Interviewer: The chemical problem here is a patch that asks for two things at once. It has charged side chains, an arginine and glutamates, that want partners of opposite charge, and between them lie leucine, valine, proline and glycine, which offer mostly greasy surface and bare backbone. How does a small binder satisfy both? The target is a CoA-binding domain-containing protein from Gemmatimonadota, possibly one domain of it: MILDSGTITIIKEARTIAVVGCSPKSYRDSNSVARYLLEQGYGVLPINPKHDMILGVRSYPDLPTAREAEGPIAIVDIFRSSEKVLPHVKEAIEIGARLIWMQMGVAHDEAALLARSAGITVVMDRCLRIQHKELRRQRLL
The starting binder is a nanobody, a single antibody domain, numbered here simply by position along the chain: EVQLVESGGGVVQPGGSLRLSCVASRIIFSLAIMAWYRQTPGNQRDWLATIFINGGTDYADSVKGRFTVSRDNAKNTVYLQMNSLRPEDTALYYCRDRNLSYWGQGTLVTVSS

Predicted starting complex, target first:
Amino acid sequence: MILDSGTITIIKEARTIAVVGCSPKSYRDSNSVARYLLEQGYGVLPINPKHDMILGVRSYPDLPTAREAEGPIAIVDIFRSSEKVLPHVKEAIEIGARLIWMQMGVAHDEAALLARSAGITVVMDRCLRIQHKELRRQRLL
Amino acid sequence: EVQLVESGGGVVQPGGSLRLSCVASRIIFSLAIMAWYRQTPGNQRDWLATIFINGGTDYADSVKGRFTVSRDNAKNTVYLQMNSLRPEDTALYYCRDRNLSYWGQGTLVTVSS
């Protein structure tokens, strides 16, 4: 409900979402959110340097590698602690993401400013799955 | 096991056209995100184009406007229509299901005068 129309448009139009810090463990939020996004028809690219496959799809060690291998990534969904976010935000800018999403408990004002200065929409401290479900309930997707 | 068979490659002059085909078996093709890649000796495979389940497409800048990806779910086939071919398009071409880590043998495209 709190998302502006520009952000809703990006979510509606996105084809590929990278999930940074995606865990292979099904009980972790990063895994369950990625699974939800796959179920919604997005192409999901897990970003985790410790695993080659997560949720039955190829995982990449970083965003530039995933972009090179798989093409444009519209949304970067970050499950890393706030103090570790900045490098991922810089990579998201480098690859030309349209939306950077920092999950619940993740916020970094300097990184958000950097991304917004590059013309990228930033959402912090929100769960993408929860917001996506609400947008569907409101028939905005 | 999944099988991906690319075909349609050949020798063509600059400015020419080719249509590549990739037949997939033992996957639920209508639910697959399919993509095309190419590879020159000594280099990694370069991503070229993706076709999504809903028919949406993405293209690498190097081929946008010249290459068109399409699919025929009844035939479990993805196509790459390549127009205005250039010598730098010479490569081994592969298709892939994005959700799987299988590669076929590829089909060779040679563009030379």

Designer: Both the structures and the effects on binding discussed here are computed estimates, and no experiment has tested them. In the starting model, three binder arginines and acids do the charged work. R96 and R98, in the CDR3 loop, form salt bridges (pairings of opposite charges) with the target's E70, and D58, in CDR2, forms one with the target's R15. R98 also hydrogen-bonds to the target's T16 and to the backbone of E70. Binder F52 lies against R15, N99 against V57, and the framework residue W47 covers A69, E70, G71 and P72. Framework Y37 hydrogen-bonds to E70 and to the backbone of A69. One blemish is binder D46, which sits close to the target's E68, acid near acid.

Interviewer: Take T50K first. In which direction does binding to the target move?

Designer: Downward, and by a large margin, in the predictions. T50 is in CDR2, where it makes only slight contact with the target's E70. A lysine there could in principle pair with that glutamate, but the model finds no dependable placement for the complex. Probably the longer, charged side chain is too much for a spot that held a small one. The starting design remains the baseline.

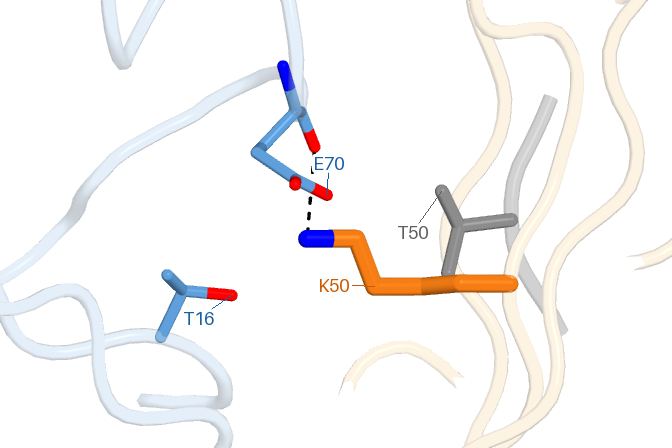
Close-up of T50K near target residues T16 and E70, with the old side chain in gray, the new one in orange and the target in blue. Here and below, any dashes link polar atoms that lie close in one sampled model; a bond that most other predictions lack is treated as absent in the text.

Interviewer: Next is G56H. Does this replacement tend to improve binding or spoil it?

Designer: It is predicted to spoil it, badly. G56 is also in CDR2 and just brushes the target's R15. Glycine has no side chain, so histidine adds a whole ring beside that arginine, and the modeled complex loses its reliable arrangement. Added bulk is the likeliest reason. The baseline is unchanged.

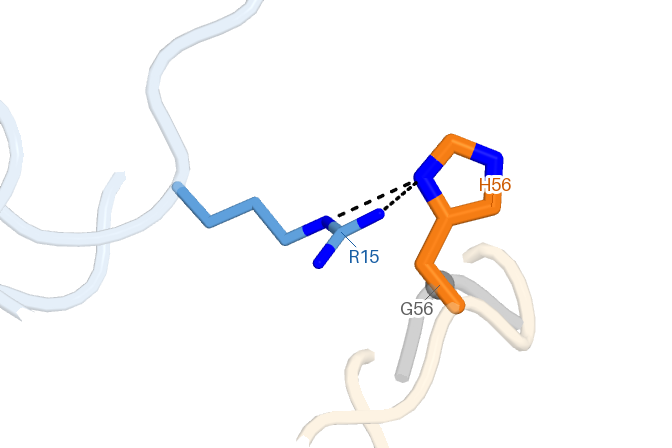
Close-up of G56H beside target residue R15.

Interviewer: What about G56D, then? Would it make the binder better?

Designer: Probably not; it looks much worse in the predictions. The appeal is plain, since an acid would face the target's R15, where glycine offers only a light touch. Yet the model gives no trustworthy pose in which to see such a pairing. Opposite charge doesn't seem to be enough here, perhaps because any side chain at this position costs too much. The starting design stays in place.

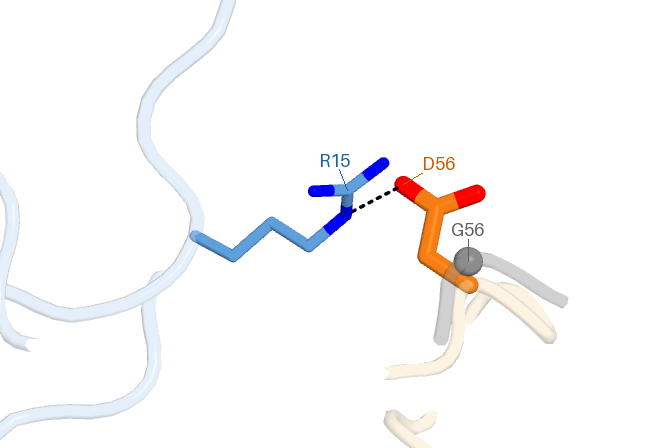
Close-up of G56D beside target residue R15.

Interviewer: The following round pairs I33G with G56Y. Is binding preserved?

Designer: No, it's predicted to be greatly reduced. I33, in CDR1, grazes the target's G43, and G56 again skims R15. One replacement strips away a greasy side chain while the other adds a large aromatic one, and the predicted interface can't be placed with any confidence. Too much bulk at 56 may contribute, but the pair doesn't reveal how the blame divides. Neither replacement is kept.

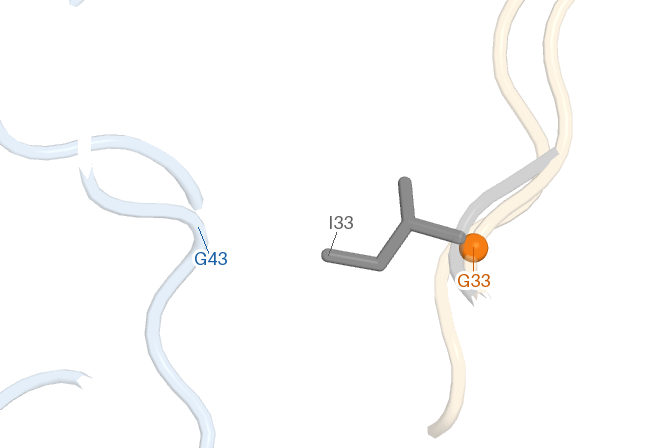
Close-up of I33G, laid onto the earlier design's pose, near target residue G43.

Interviewer: Now R96K together with S101A, both in CDR3. Which way does binding go?

Designer: Sharply downward, by prediction. In the baseline, R96 holds a salt bridge with the target's E70, while S101 lightly meets M53 and R58. Lysine keeps the positive charge, and alanine only removes a small polar group, so both look mild on paper. Even so, the model no longer settles on a binding arrangement. Perhaps lysine can't fully stand in for arginine, but S101A came along with it, so that remains unproven. The baseline holds.

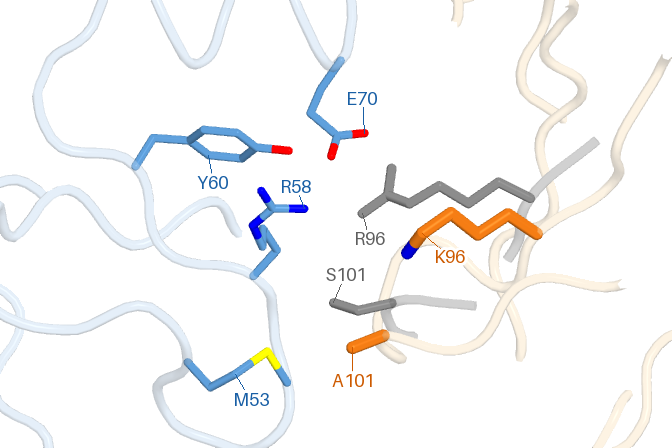
Close-up of R96K and S101A near target residues M53, R58, Y60 and E70.

Interviewer: R96F plus N99D is next. Does the pair tend to improve or spoil binding?

Designer: It tends to spoil it, with a large predicted loss. R96 starts with its salt bridge to the target's E70, and N99 starts packed against V57. Phenylalanine carries no charge, so it can't replace that salt bridge, which may be part of the problem. Aspartate puts a charge where the neighbor is a greasy valine. The complex has no dependable modeled pose, and the two effects can't be separated. Both original residues stay.

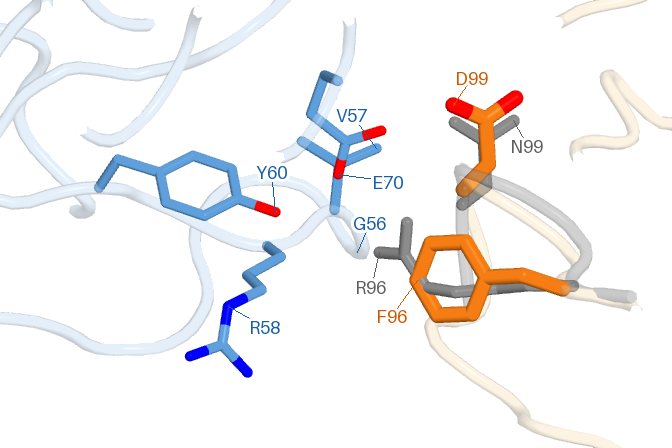
Close-up of R96F and N99D, laid onto the earlier design's pose, near target residues G56, V57, R58, Y60 and E70.

Interviewer: Consider I33L with R98Y. Would they make the binder better?

Designer: Probably not; the predictions put the pair far below the baseline. I33L exchanges one greasy side chain for another near the target's G43. R98Y is the more drastic change: the arginine bonds to T16 and to the backbone of E70, and it pairs with that glutamate's charge. Tyrosine is neutral at ordinary pH, so the salt bridge can't survive, a plausible reason that the predicted complex loses its footing. Still, the round doesn't isolate either replacement. The baseline is as before.

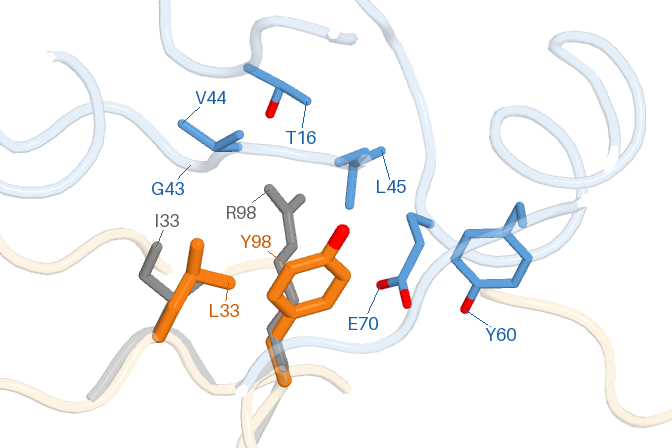
Close-up of I33L and R98Y, laid onto the earlier design's pose, near target residues T16, G43, V44, L45, Y60 and E70.

Interviewer: T57E is a single change in CDR2. Is binding preserved?

Designer: Yes, essentially preserved, according to the predictions. T57 has only a faint contact with the target's R15, and E57 has the same. The new acid might have been expected to pair with that arginine, but no salt bridge appears in the model. With the contact unchanged, a flat result makes sense. There is no gain to carry forward, so threonine stays.

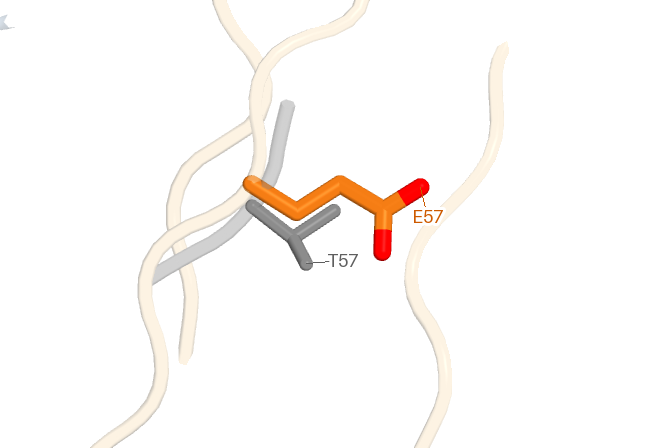
Close-up of T57E, with no target residue near enough to be drawn.

Interviewer: Then comes I33P with D58N. What direction does binding take?

Designer: Downward again, and steeply, in the predictions. I33 only grazes the target's G43, but D58 makes a salt bridge with R15 and rests against P72. Asparagine is similar in size to aspartate but has no charge, so that salt bridge is no longer possible. That may matter, though proline is also a restrictive residue to put into a loop, and the two were changed together. No credible pose emerges, and the baseline stands.

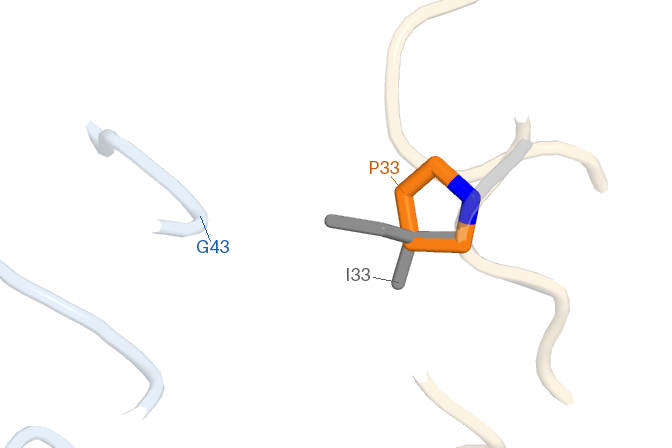
Close-up of I33P, laid onto the earlier design's pose, near target residue G43.

Interviewer: N99Y goes back to the middle of CDR3. Does it tend to improve or spoil binding?

Designer: It tends to improve it, a clear gain in the predictions. N99 packs against the target's V57 alone; Y99 covers both V57 and L38, and its side chain hydrogen-bonds to the backbone of V44. There is a price, as Y37 gives up its bond to E70 and W47 its contact with A69. The likely benefit is that tyrosine brings both a greasy ring and a polar hydroxyl to a place with uses for each. N99Y is carried forward into the new baseline.

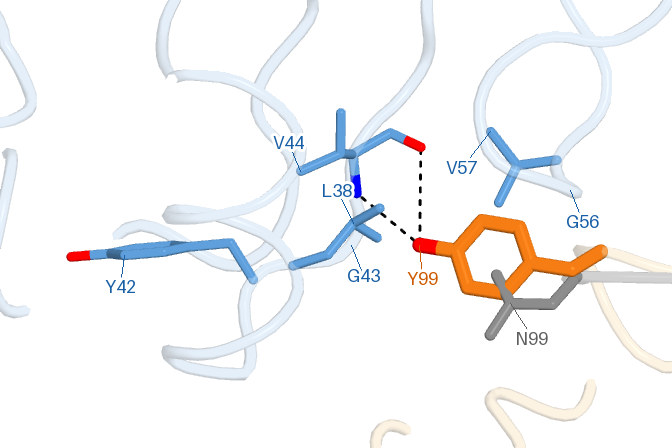
Close-up of N99Y near target residues L38, Y42, G43, V44, G56 and V57.

Interviewer: On that baseline, would F52R and R98N make the binder better?

Designer: Probably not; it looks much worse by prediction. F52 lies against the target's R15, so F52R brings a positive charge toward another one. R98, which now also touches L45, has its bonds to T16 and the backbone of E70 and its salt bridge with E70. Asparagine is shorter and uncharged, so it can't keep that salt bridge. Either change could hurt, and the lack of a reliable pose leaves their shares open. The baseline with Y99 continues.

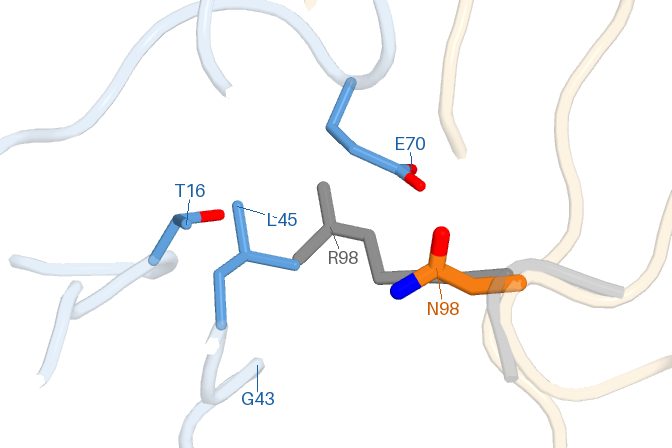
Close-up of R98N, laid onto the earlier design's pose, near target residues T16, G43, L45 and E70.

Interviewer: L100H and S101D arrive together, right after Y99. Is binding preserved?

Designer: Preserved and improved, the predictions say, by a clear step. Neither L100 nor S101 has a steady contact with the target beforehand. H100 still has none, but D101 forms a salt bridge with the target's R58. Y99 now hydrogen-bonds to the backbone of Y42, while R98 loses some packing against E70. The new charge pairing is the obvious candidate for the gain, though L100H can't be ruled out as a contributor. Both replacements join N99Y in the baseline.

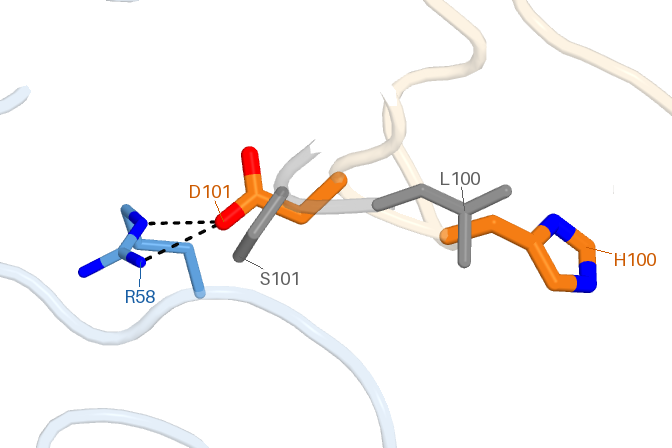
Close-up of L100H and S101D near target residue R58.

Interviewer: Now R98N by itself. Which way does binding move?

Designer: Downward, by a large predicted margin. This time nothing else changes, so the loss belongs to this position. R98 reaches the target's T16, L45 and E70, combining hydrogen bonds, packing and a salt bridge. Asparagine is polar but has neither the length nor the charge, and the modeled complex loses its confident arrangement. Arginine stays.

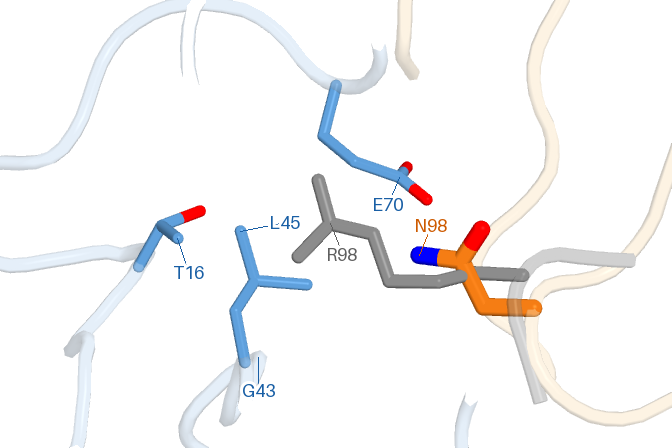
Close-up of R98N alone, laid onto the earlier design's pose, near target residues T16, G43, L45 and E70.

Interviewer: And D58Q with D101L: do they tend to improve or spoil binding?

Designer: They're predicted to spoil it, severely. In the baseline each aspartate has an arginine partner on the target, R15 for D58 and R58 for D101. Glutamine is polar but neutral, and leucine is greasy, so neither can form a salt bridge. Losing both charges at once is a reasonable explanation for the failed pose, but it can't be assigned to one of them. Both acids remain.

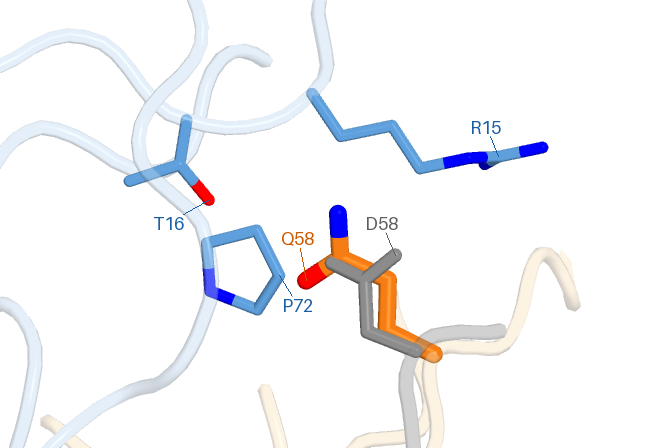
Close-up of D58Q near target residues R15, T16 and P72.

Interviewer: The next round combines G56N and Y99F. Would that make the binder better?

Designer: Probably not; the predictions show a large loss. Y99 packs on the target's L38 and V57 and hydrogen-bonds to the backbone of Y42. Phenylalanine keeps the ring but has no hydroxyl for that bond. Meanwhile G56N puts a side chain beside R15, where glycine had none. The complex can't be placed reliably, and the added side chain at 56 may be a cause, but this pair alone can't show it. The baseline keeps G56 and Y99.

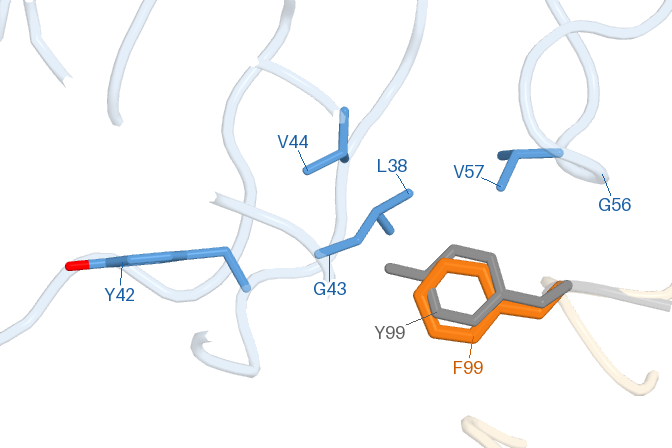
Close-up of Y99F near target residues L38, Y42, G43, V44, G56 and V57.

Interviewer: I53T comes with G56D, this time on the improved CDR3. Is binding preserved?

Designer: No, it's greatly reduced in the predictions, and the contacts don't explain why. I53T gives up a faint touch on the target's G41. D56, however, now packs on R15 and forms a salt bridge with it, and R98 regains packing against E70. On contacts alone this looks like a gain. The lesson is that a visible salt bridge doesn't guarantee stronger predicted binding. Neither replacement is adopted.

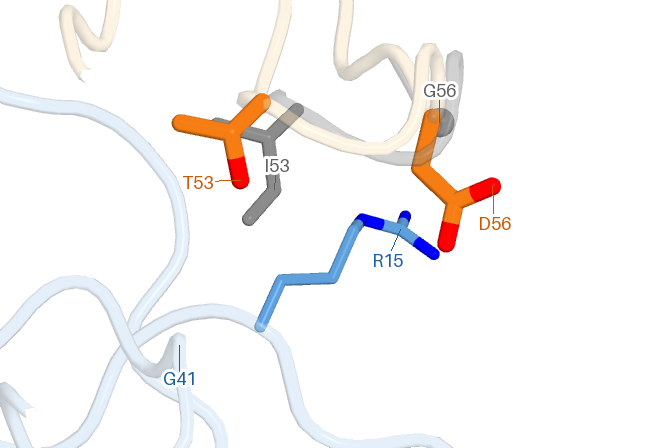
Close-up of I53T and G56D near target residues R15 and G41.

Interviewer: Y99H tests the tyrosine on its own. What direction does binding take?

Designer: No directional change, by prediction. H99 still packs against the target's L38 and V57 but loses the hydrogen bond to the backbone of Y42. Elsewhere, Y37 recovers its bond to E70, and D101 packs on M53. Those gains may offset the loss, and histidine is itself a flat, aromatic ring. Since it's no better, Y99 stays in the baseline.

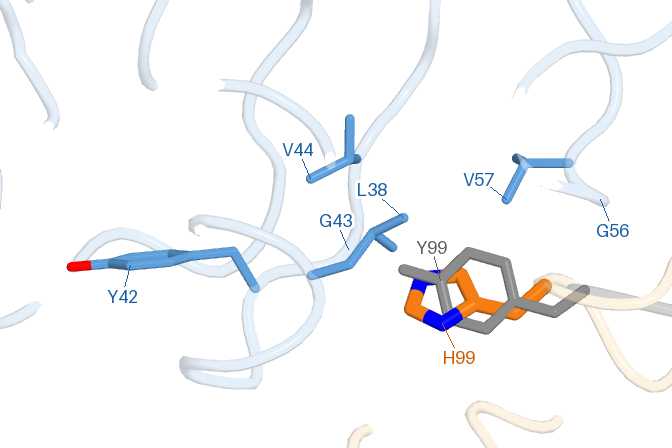
Close-up of Y99H near target residues L38, Y42, G43, V44, G56 and V57.

Interviewer: T57I returns to CDR2. Does it tend to improve or spoil binding?

Designer: It tends to improve it, a clear gain in the predictions. The listed contact doesn't explain this: both T57 and I57 hydrogen-bond to the target's R15 through their own backbone, which the replacement leaves alone. Isoleucine is greasier than threonine, but the model shows no new contact that would turn that into a reason. T57I is carried forward.

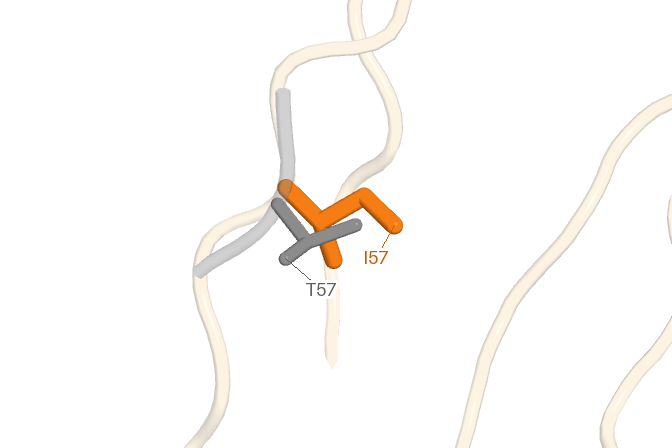
Close-up of T57I, with no target residue near enough to be drawn.

Interviewer: Where does that leave the best design?

Designer: It is the last baseline, with T57I, N99Y, L100H and S101D together, and it is predicted to bind far better than the start. In its final model, D101 is seen packing on the target's M53 rather than bridging to R58, so that salt bridge deserves some caution. The full sequence is: EVQLVESGGGVVQPGGSLRLSCVASRIIFSLAIMAWYRQTPGNQRDWLATIFINGGIDYADSVKGRFTVSRDNAKNTVYLQMNSLRPEDTALYYCRDRYHDYWGQGTLVTVSS

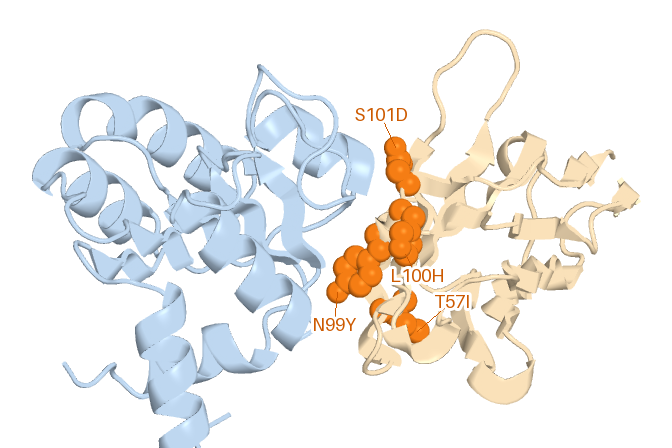
The whole final complex, with the target in pale blue, the binder in pale orange and the side chains that differ from the start as orange spheres.

Interviewer: So what does this target want from a binder?

Designer: The predictions favor a long, positively charged side chain at 98, where arginine meets E70, T16 and L45; R98N alone is enough to cause a large loss. They also favor keeping R96 opposite E70 and D58 opposite R15, although every replacement at those two positions came with another. At 99 they favor an aromatic ring over L38 and V57: tyrosine improves on asparagine, and histidine matches tyrosine. Phenylalanine was tried only alongside G56N, so it remains unresolved.

An acid at 101, near R58 and M53, looks useful, but it arrived with H100, and its removal came with D58Q. Position 57 is forgiving: glutamate changes little and isoleucine helps. Position 56 is the opposite. Histidine and aspartate each fail there alone, and every pair that fills it fails too, so the advice is to leave it as glycine, even with R15 temptingly close. T50 is also best left small, on the evidence of lysine alone. I33 is best left as it is for now, since its replacements were never tested singly. F52 and W47 cover R15 and the E70 to P72 stretch, so keeping them is sensible, but F52 was never tested alone and W47 not at all.

The broad answer to the opening problem is to match the charges at E70 and R15, lay an aromatic ring over the greasy patch, and avoid crowding the tight spots for the sake of one more charge pair.